# Side-chain swaps in a nanobody against V-type sodium ATP synthase subunit F

The target, V-type sodium ATP synthase subunit F from Bacillota: MKSVIISADNVTNLGMRLAGITGFVAKNEAEMRRAFKAATIDDTLGVVIITEEVFNTIKDEVTKHKDKGKKPLVVTIPGRKGLEDKDFLMKYIKGSIGIKVD

The starting nanobody: QVKLQESGGGLVQPGESLTLSCAVSVRLSDLIKVGWYRQAPGKQREMVASILLGELISYLDSVKGRFTVSRDNTKNTVKLQMNSLKPEDTAIYYCNAALDRDGEVYHYWGQGTQVTVSS

Backbone model:
């Protein structure tokens, strides 16, 4: 399963990259919308992870995508918590998308 | 209207390399996605490599480590370096681009270039 993270800050993005998840840093609403649109058209992505800040900024577009019921799944993660605790972040993501952890 | 022109296909021996090139009629920075697809006879078209927003590169698992996609914004070209070619890489390779215009995504395709790896 391929995933991408869209975050508003470099530190969150770096933390996710260290956990093996690549993504985009989007500093403003226009960049967030462009990154989200690009992620929704990529046939290889099953999950798009966005931070709470990104969700709150582009909520209308995220909601519209979720209403279509199509891939990719959109998962919203807590901001600073996801950055500071790698194990918590991975458990949170796996729980949100229904992946069991052994 | 976005026009895409592939070049660089041909007949090669297993283990050899080819470089495919795609000339794009608009600035690459205007596109949300560029990449390469391939279609072998009797098979569905599959993504080989893509560049999302000029940043996120993805590859088909079977070509990872052998193929490299890149772009040259100055020349408005997208390239696919194909190393260690195998007979199963034989296909028509298509350049693909996506443009977001007024909230609608438009996909554009080149005419394709044949890559044949002898068995």
């Amino acid at each position: 399963m391929k995933s991408v993270i869209i975050s508003a800050d470099n530190v969150t993005n770096l933390g996710m990259r260290l956990a093996g998840i690549t993504g985009f840093v989007a500093k403003n609403e226009a960049e967030m919308r462009r990154a989200f649109k690009a992620a929704t058209i990529d046939d290889t992505l099953g999950v798009v992870i966005i931070t709470e800040e990104v969700f709150n900024t582009i909520k209308d577009e995220v909601t519209k995508h979720k209403d279509k019921g199509k891939k990719p799944l959109v998962v919203t993660i807590p901001g600073r918590k996801g950055l500071e605790d790698k194990d918590f972040l991975m458990k949170y993501i796996k729980g949100s998308i229904g992946i069991k952890v052994d | 209207q976005v026009k895409l022109q592939e070049s660089g296909g041909g007949l090669v021996q297993p283990g050899e390399s080819l470089t495919l090139s795609c000339a794009v009629s608009v600035r690459l920075s205007d596109l949300i996605k560029v990449g390469w697809y391939r279609q072998a006879p009797g098979k569905q078209r599959e993504m080989v490599a893509s560049i999302l927003l000029g940043e996120l590169i993805s590859y088909l698992d079977s070509v990872k480590g052998r193929f490299t996609v890149s772009r040259d914004n100055t020349k408005n070209t997208v390239k696919l370096q194909m190393n260690s070619l195998k007979p199963e890489d034989t296909a028509i390779y298509y350049c693909n681009a996506a443009l977001d215009r007024d909230g609608e995504v438009y996909h554009y395709w080149g005419q394709g270039t044949q890559v044949t790896v002898s068995s």

The site combines a target helix (Arg33, Arg34, Ala35, Lys37, Ala38, Ala39, Ile41), strand residues (Lys2, Val4, Gly23, Phe24) and loop residues (Thr22, Asp42, Thr44, Leu45). The binder's CDR1 and CDR3 loops meet the helix, while CDR2 reaches from the helix to the strands. Numbering is sequential along each chain and follows no antibody scheme.

All structures and binding outcomes here are computed, and none has been measured. Each trial makes one swap in the current lead, the best design so far, and is judged against it.

## Trial 1: Y59W

Y59W, in CDR2, leaves predicted binding about the same, so the starting design remains the lead. Tyr59 makes a backbone hydrogen bond to target Lys2, whereas Trp59 has no consistent contact. That bond seems to matter little.

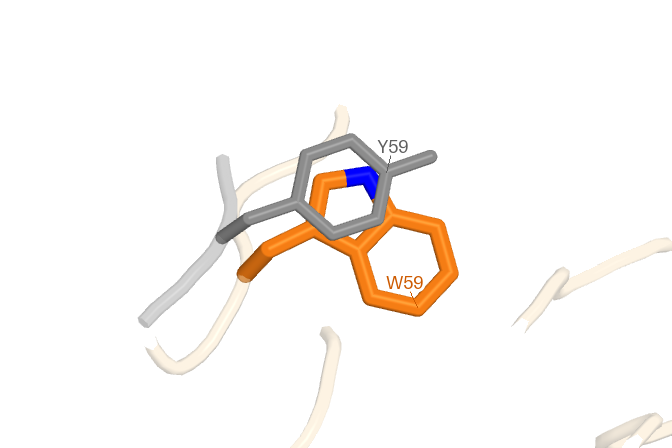
The Y59W swap, old side chain in gray and new in orange, with no target residue (blue in other close-ups) near enough to draw. These views use one predicted model apiece and draw its polar contacts as dashes; the text follows the consensus of the predictions, so the two can differ.

## Trial 2: L53Y

L53Y ranks lower and is dropped. In CDR2, Leu53 nestles against target Phe24, Arg34, Ala35 and Ala38, between strand and helix. The tyrosine version cannot be placed reliably, so its contacts are unknown, but the ring may be too large for this space.

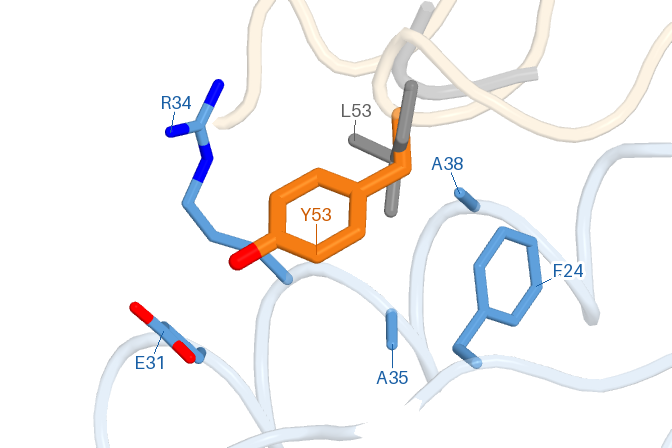
L53Y with target Phe24, Glu31, Arg34, Ala35 and Ala38.

## Trial 3: D100E

D100E, in CDR3, is predicted to improve binding and becomes the current lead. Asp100 lies against target Lys37 and forms a salt bridge with it; the longer Glu100 keeps the packing without the bridge.

Elsewhere, binder Asp30 gains a backbone hydrogen bond to target Arg34, and binder Leu56 reaches target Thr22 and Leu45. Binder Tyr37, Met47 and Leu53 lose contact with target Asp43, Thr44 and Arg34, respectively. The benefit may come from this wider adjustment.

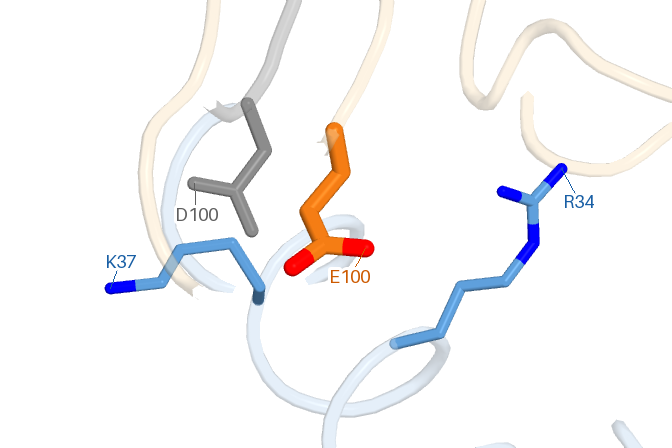
D100E with target Arg34 and Lys37.

## Trial 4: S50D

With S50D, predicted binding is far weaker, and the lead is unchanged. Ser50, in CDR2, only grazes target Asp42. Aspartate puts a negative charge beside that carboxylate, so repulsion probably contributes. Binder Leu56 also loses its contact with target Val4.

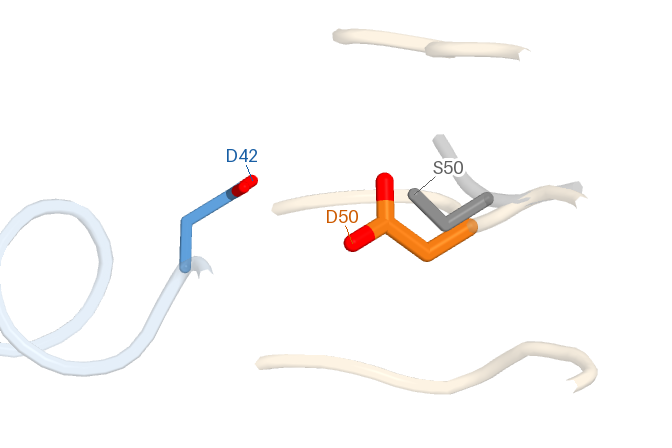
S50D with target Asp42.

## Trial 5: I57M

I57M ranks about level with the current lead and is not kept. Either residue at this CDR2 position makes a backbone hydrogen bond to target Lys2. A main-chain bond can survive a change of side chain, which plausibly explains the tolerance.

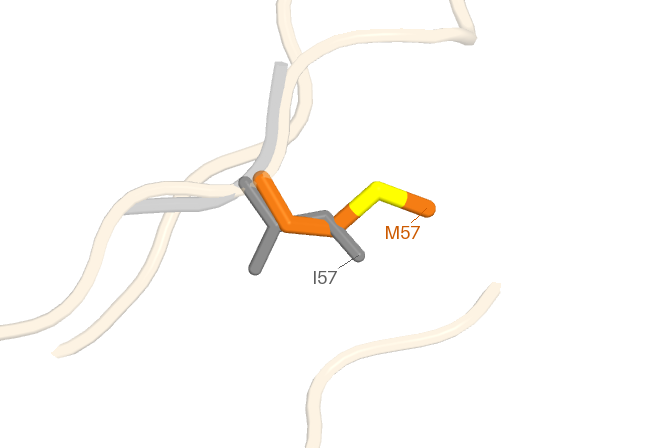
I57M, with no target residue close enough to draw.

## Trial 6: G103D

G103D gives a poorer predicted binder, so glycine stays in CDR3. Asp103 retains glycine's backbone hydrogen bond to target Lys37 and adds a salt bridge to it, but also comes near the negative Glu61 of the target. Binder Leu56 trades target Leu45 for Phe24, and binder Leu53 regains target Arg34. Repulsion, or the loss of glycine's flexibility, may outweigh the new bridge.

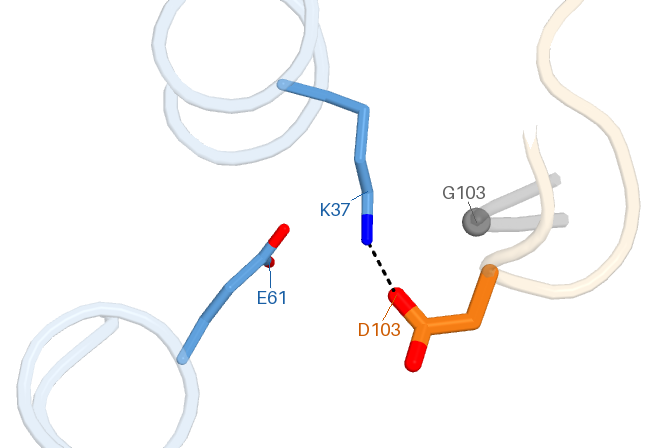
G103D with target Lys37 and Glu61.

## Trial 7: V105L

V105L ranks far lower and is discarded. At this CDR3 position, valine and leucine both rest against target Lys37 and Ile41. The contacts do not explain so large a drop.

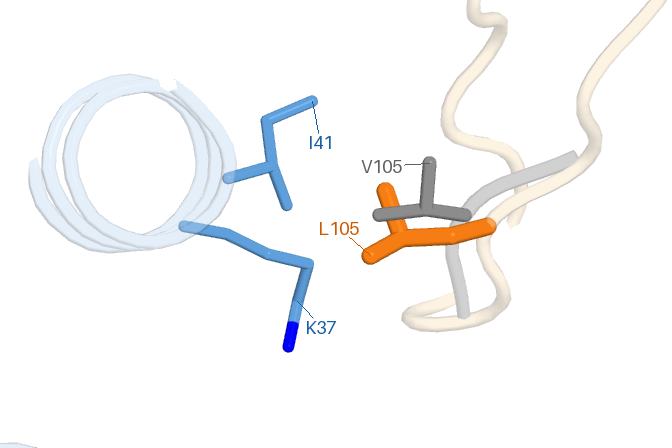
V105L with target Lys37 and Ile41.

## Trial 8: S50N

S50N is predicted to impair binding and is not carried forward. Like serine, Asn50 hardly meets target Asp42. Around it, binder Ile57 and Ser58 lose hydrogen bonds to target Lys2 and Thr44, binder Tyr37 regains its bond to target Asp43, and the packing of binder Leu53 and Leu56 shifts. Asparagine is neutral, so extra size alone may unsettle CDR2.

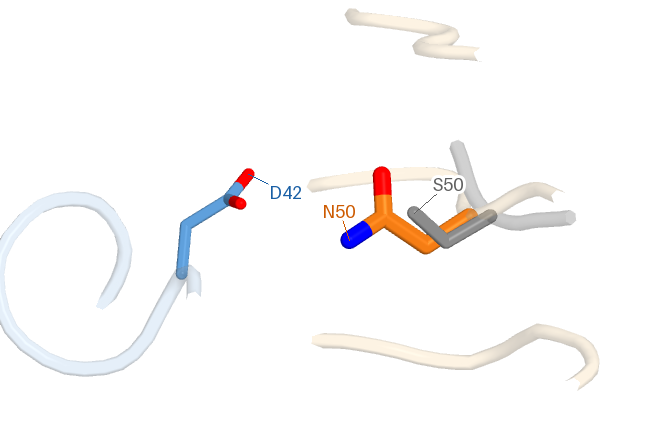
S50N with target Asp42.

## Trial 9: S50H

By the model, S50H makes the nanobody less likely to bind, and serine stays. His50 touches target Asp42 more fully than serine and hydrogen-bonds to it. However, binder Asp30 loses its bond to target Arg34, binder Leu56 leaves target Thr22 and Leu45 for Phe24, and binder Lys64 approaches the like charge of target Lys2. A larger residue here seems to gain local contact at the expense of the surrounding fit.

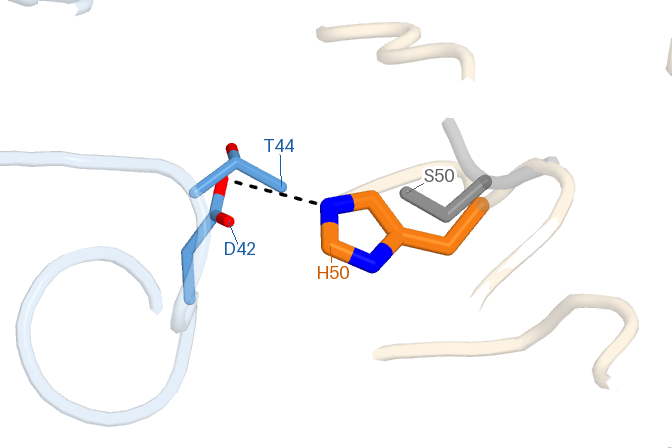
S50H with target Asp42 and Thr44.

## Trial 10: L56D

L56D is a far poorer predicted binder and is rejected. Leu56, in CDR2, covers a largely nonpolar patch formed by target Val4, Thr22 and Leu45. The aspartate version yields no trustworthy bound arrangement. A likely reason is that a carboxylate is costly to pull out of water and cannot replace leucine's hydrophobic packing.

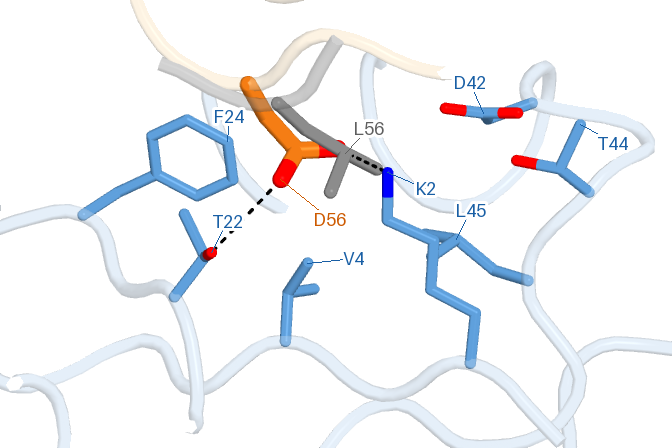
L56D with nearby target residues, including Val4, Thr22 and Leu45.

## Trial 11: S29Y

S29Y makes little difference to predicted binding, and the current lead stands. Serine and tyrosine at this CDR1 position both form a backbone hydrogen bond to target Arg34. The ring adds no contact, which suggests that the main chain does the work.

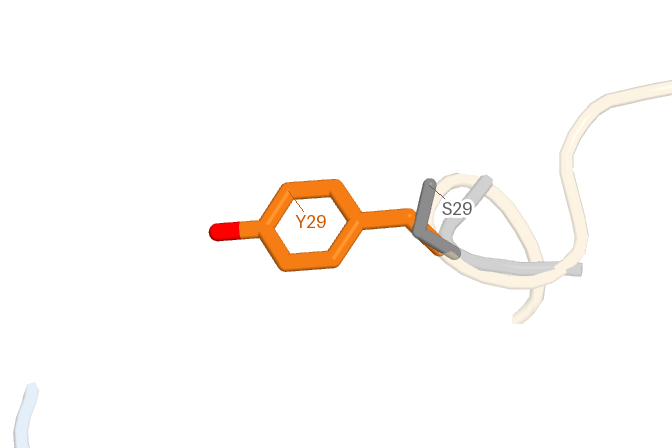
S29Y, with no target residue close enough to draw.

## Trial 12: E55F

Predicted binding is much weaker with E55F, which is set aside. Glu55, in CDR2, forms a salt bridge with target Arg17 and leans on target Phe24. Phe55 gives up the bridge and spreads over target Thr22, Gly23 and Phe24. Binder Leu52 and Leu56 lose target Phe24 and Val4, respectively, so the rigid ring may be displacing its neighbors.

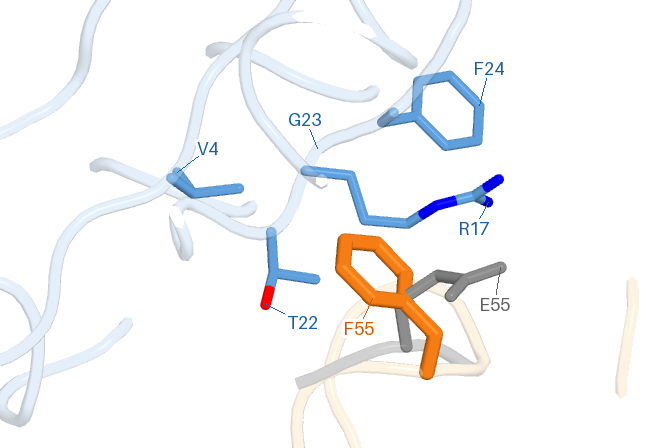
E55F with target Val4, Arg17, Thr22, Gly23 and Phe24.

## Trial 13: L56F

L56F ranks lower, so leucine is retained. Phe56 keeps leucine's contacts with target Val4, Thr22 and Leu45 and adds Phe24. Meanwhile, target Lys2 loses its backbone hydrogen bond with binder Ile57 and ends up near the positive Lys64 of the binder. Making room for the ring may disturb this edge of the interface.

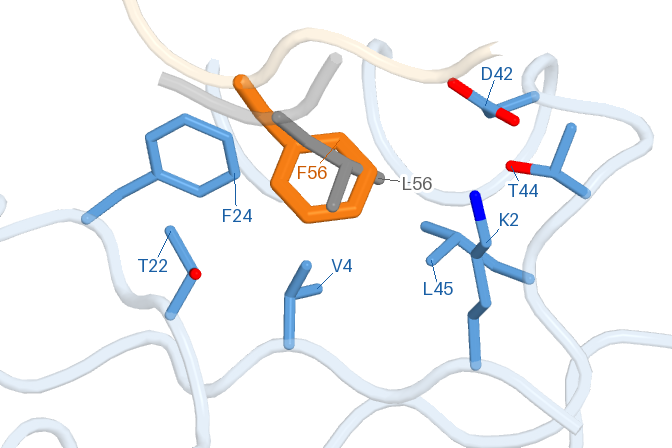
L56F with nearby target residues, including Lys2, Val4, Thr22, Phe24 and Leu45.

## Trial 14: L56I

L56I is predicted to impair binding and is left out. Ile56 still touches target Val4 but exchanges Thr22 and Leu45 for Gly23 and Phe24, while binder Leu53 regains target Arg34. Isoleucine matches leucine in size but branches closer to the backbone, so shape appears to matter here along with hydrophobicity.

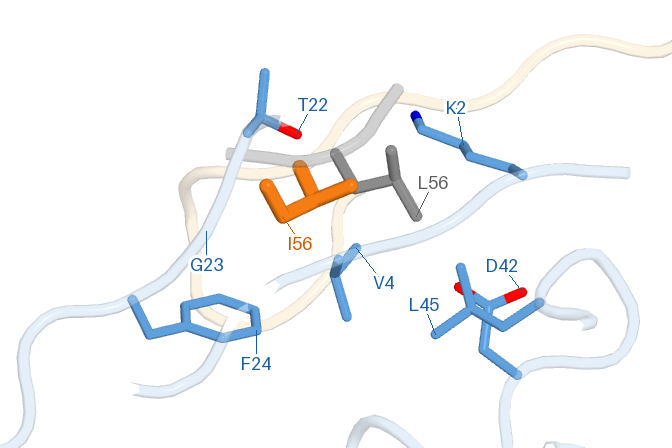
L56I with nearby target residues, including Val4, Thr22, Gly23, Phe24 and Leu45.

## Trial 15: L53F

By the model, the L53F variant is far less likely to bind, and it is dropped. In the current lead, Leu53 fits against target Phe24, Ala35 and Ala38; with phenylalanine, the bound geometry is uncertain. Both aromatic swaps here rank lower, which points to the ring's bulk or shape more than to tyrosine's hydroxyl.

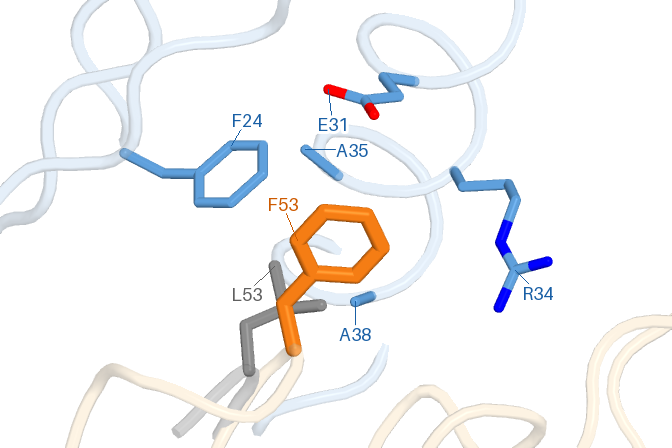
L53F with target Phe24, Glu31, Arg34, Ala35 and Ala38.

## Trial 16: E55K

E55K ranks higher and joins D100E in the current lead. Lys55 loses glutamate's salt bridge to target Arg17, stays against target Phe24, and hydrogen-bonds to the backbone of target Gly23. Phenylalanine also loses the bridge, so that loss alone cannot explain its result. The position seems to suit a flexible chain that lies along the target's ring and ends in a polar group.

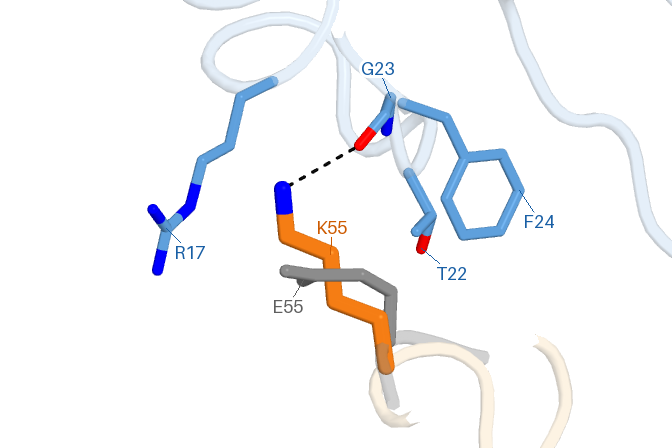
E55K with target Arg17, Thr22, Gly23 and Phe24.

## Trial 17: E100Y

E100Y is a better predicted binder and takes over as the current lead. Glu100 contacts target Lys37, whereas Tyr100 lies against both Arg34 and Lys37 of the target. Aromatic rings pack well along these long, basic side chains, which may more than repay the loss of the backbone hydrogen bond from binder Asp30 to target Arg34.

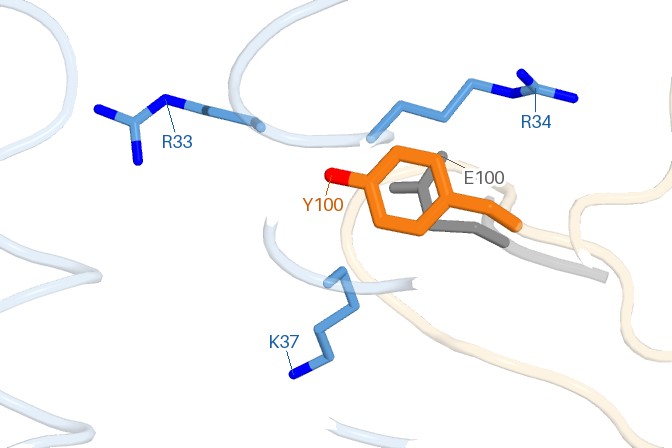
E100Y with target Arg33, Arg34 and Lys37.

## Trial 18: L52R

L52R is predicted to impair binding greatly and is not adopted. Leu52, in CDR2, sits against target Ala38 and Asp42. Arg52 forms a salt bridge with that aspartate and hydrogen-bonds to target Thr44 and the backbone of target Ala38 and Ala39.

Binder Lys33 and Tyr100 gain packing along the target helix, but binder Leu56 loses target Thr22 and binder Ser58 loses its hydrogen bond to target Lys2. Burying a large charged group and shifting CDR2 may cost more than the new bonds return.

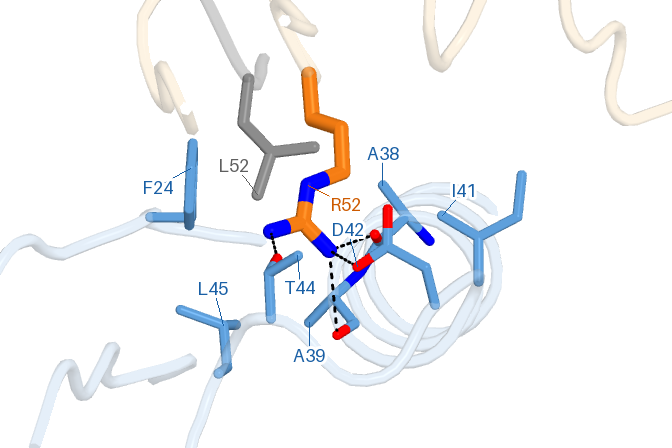
L52R with nearby target residues, including Ala38, Ala39, Asp42 and Thr44.

## The resulting design: E55K/D100Y

The best design overall carries E55K/D100Y, with position 100 reached by way of glutamate. It ranks far higher than the starting nanobody, and its interface is predicted with confidence.

Its sequence: QVKLQESGGGLVQPGESLTLSCAVSVRLSDLIKVGWYRQAPGKQREMVASILLGKLISYLDSVKGRFTVSRDNTKNTVKLQMNSLKPEDTAIYYCNAALYRDGEVYHYWGQGTQVTVSS

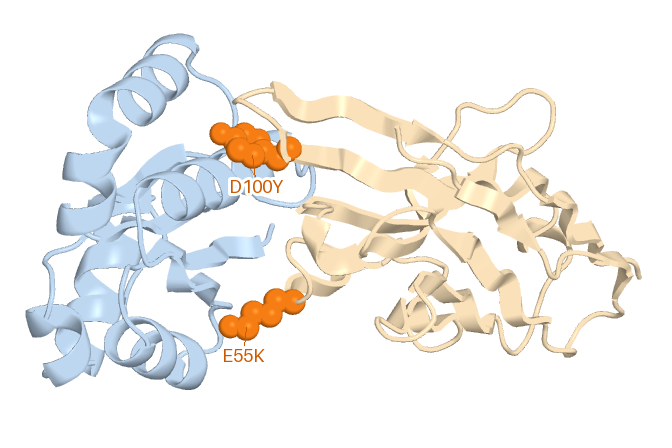
The whole complex, with the target in pale blue, the binder in pale orange and the E55K/D100Y side chains as orange spheres.

## What this target wants from a binder

Along the target helix, the predictions favor nonpolar and aromatic packing. Binder Ile32 covers target Arg34, Ala38 and Ile41, and binder Val105, much preferred to leucine, meets target Lys37 and Ile41. At binder position 100, tyrosine is favored over an acidic residue, even though its target partners, Arg34 and Lys37, are positive.

In CDR2, the predictions favor leucine at positions 52, 53 and 56, a small serine at 50, and lysine at 55, which reaches target Phe24 and the Gly23 backbone. Hydrogen bonds complete the modelled interface: binder Ser58 bonds to target Lys2 and Thr44, and binder Ser29 and Ile57 make backbone bonds to target Arg34 and Lys2, respectively. Binder positions 29, 57 and 59 tolerate the swaps tried.

The predictions argue against aromatic rings at binder positions 53, 55 and 56, isoleucine or aspartate at 56, arginine at 52, and aspartate at 50 or 103, close to the target's own acidic residues. An added salt bridge or hydrogen bond does not by itself strengthen predicted binding, so each swap is best judged together with its effect on neighboring residues.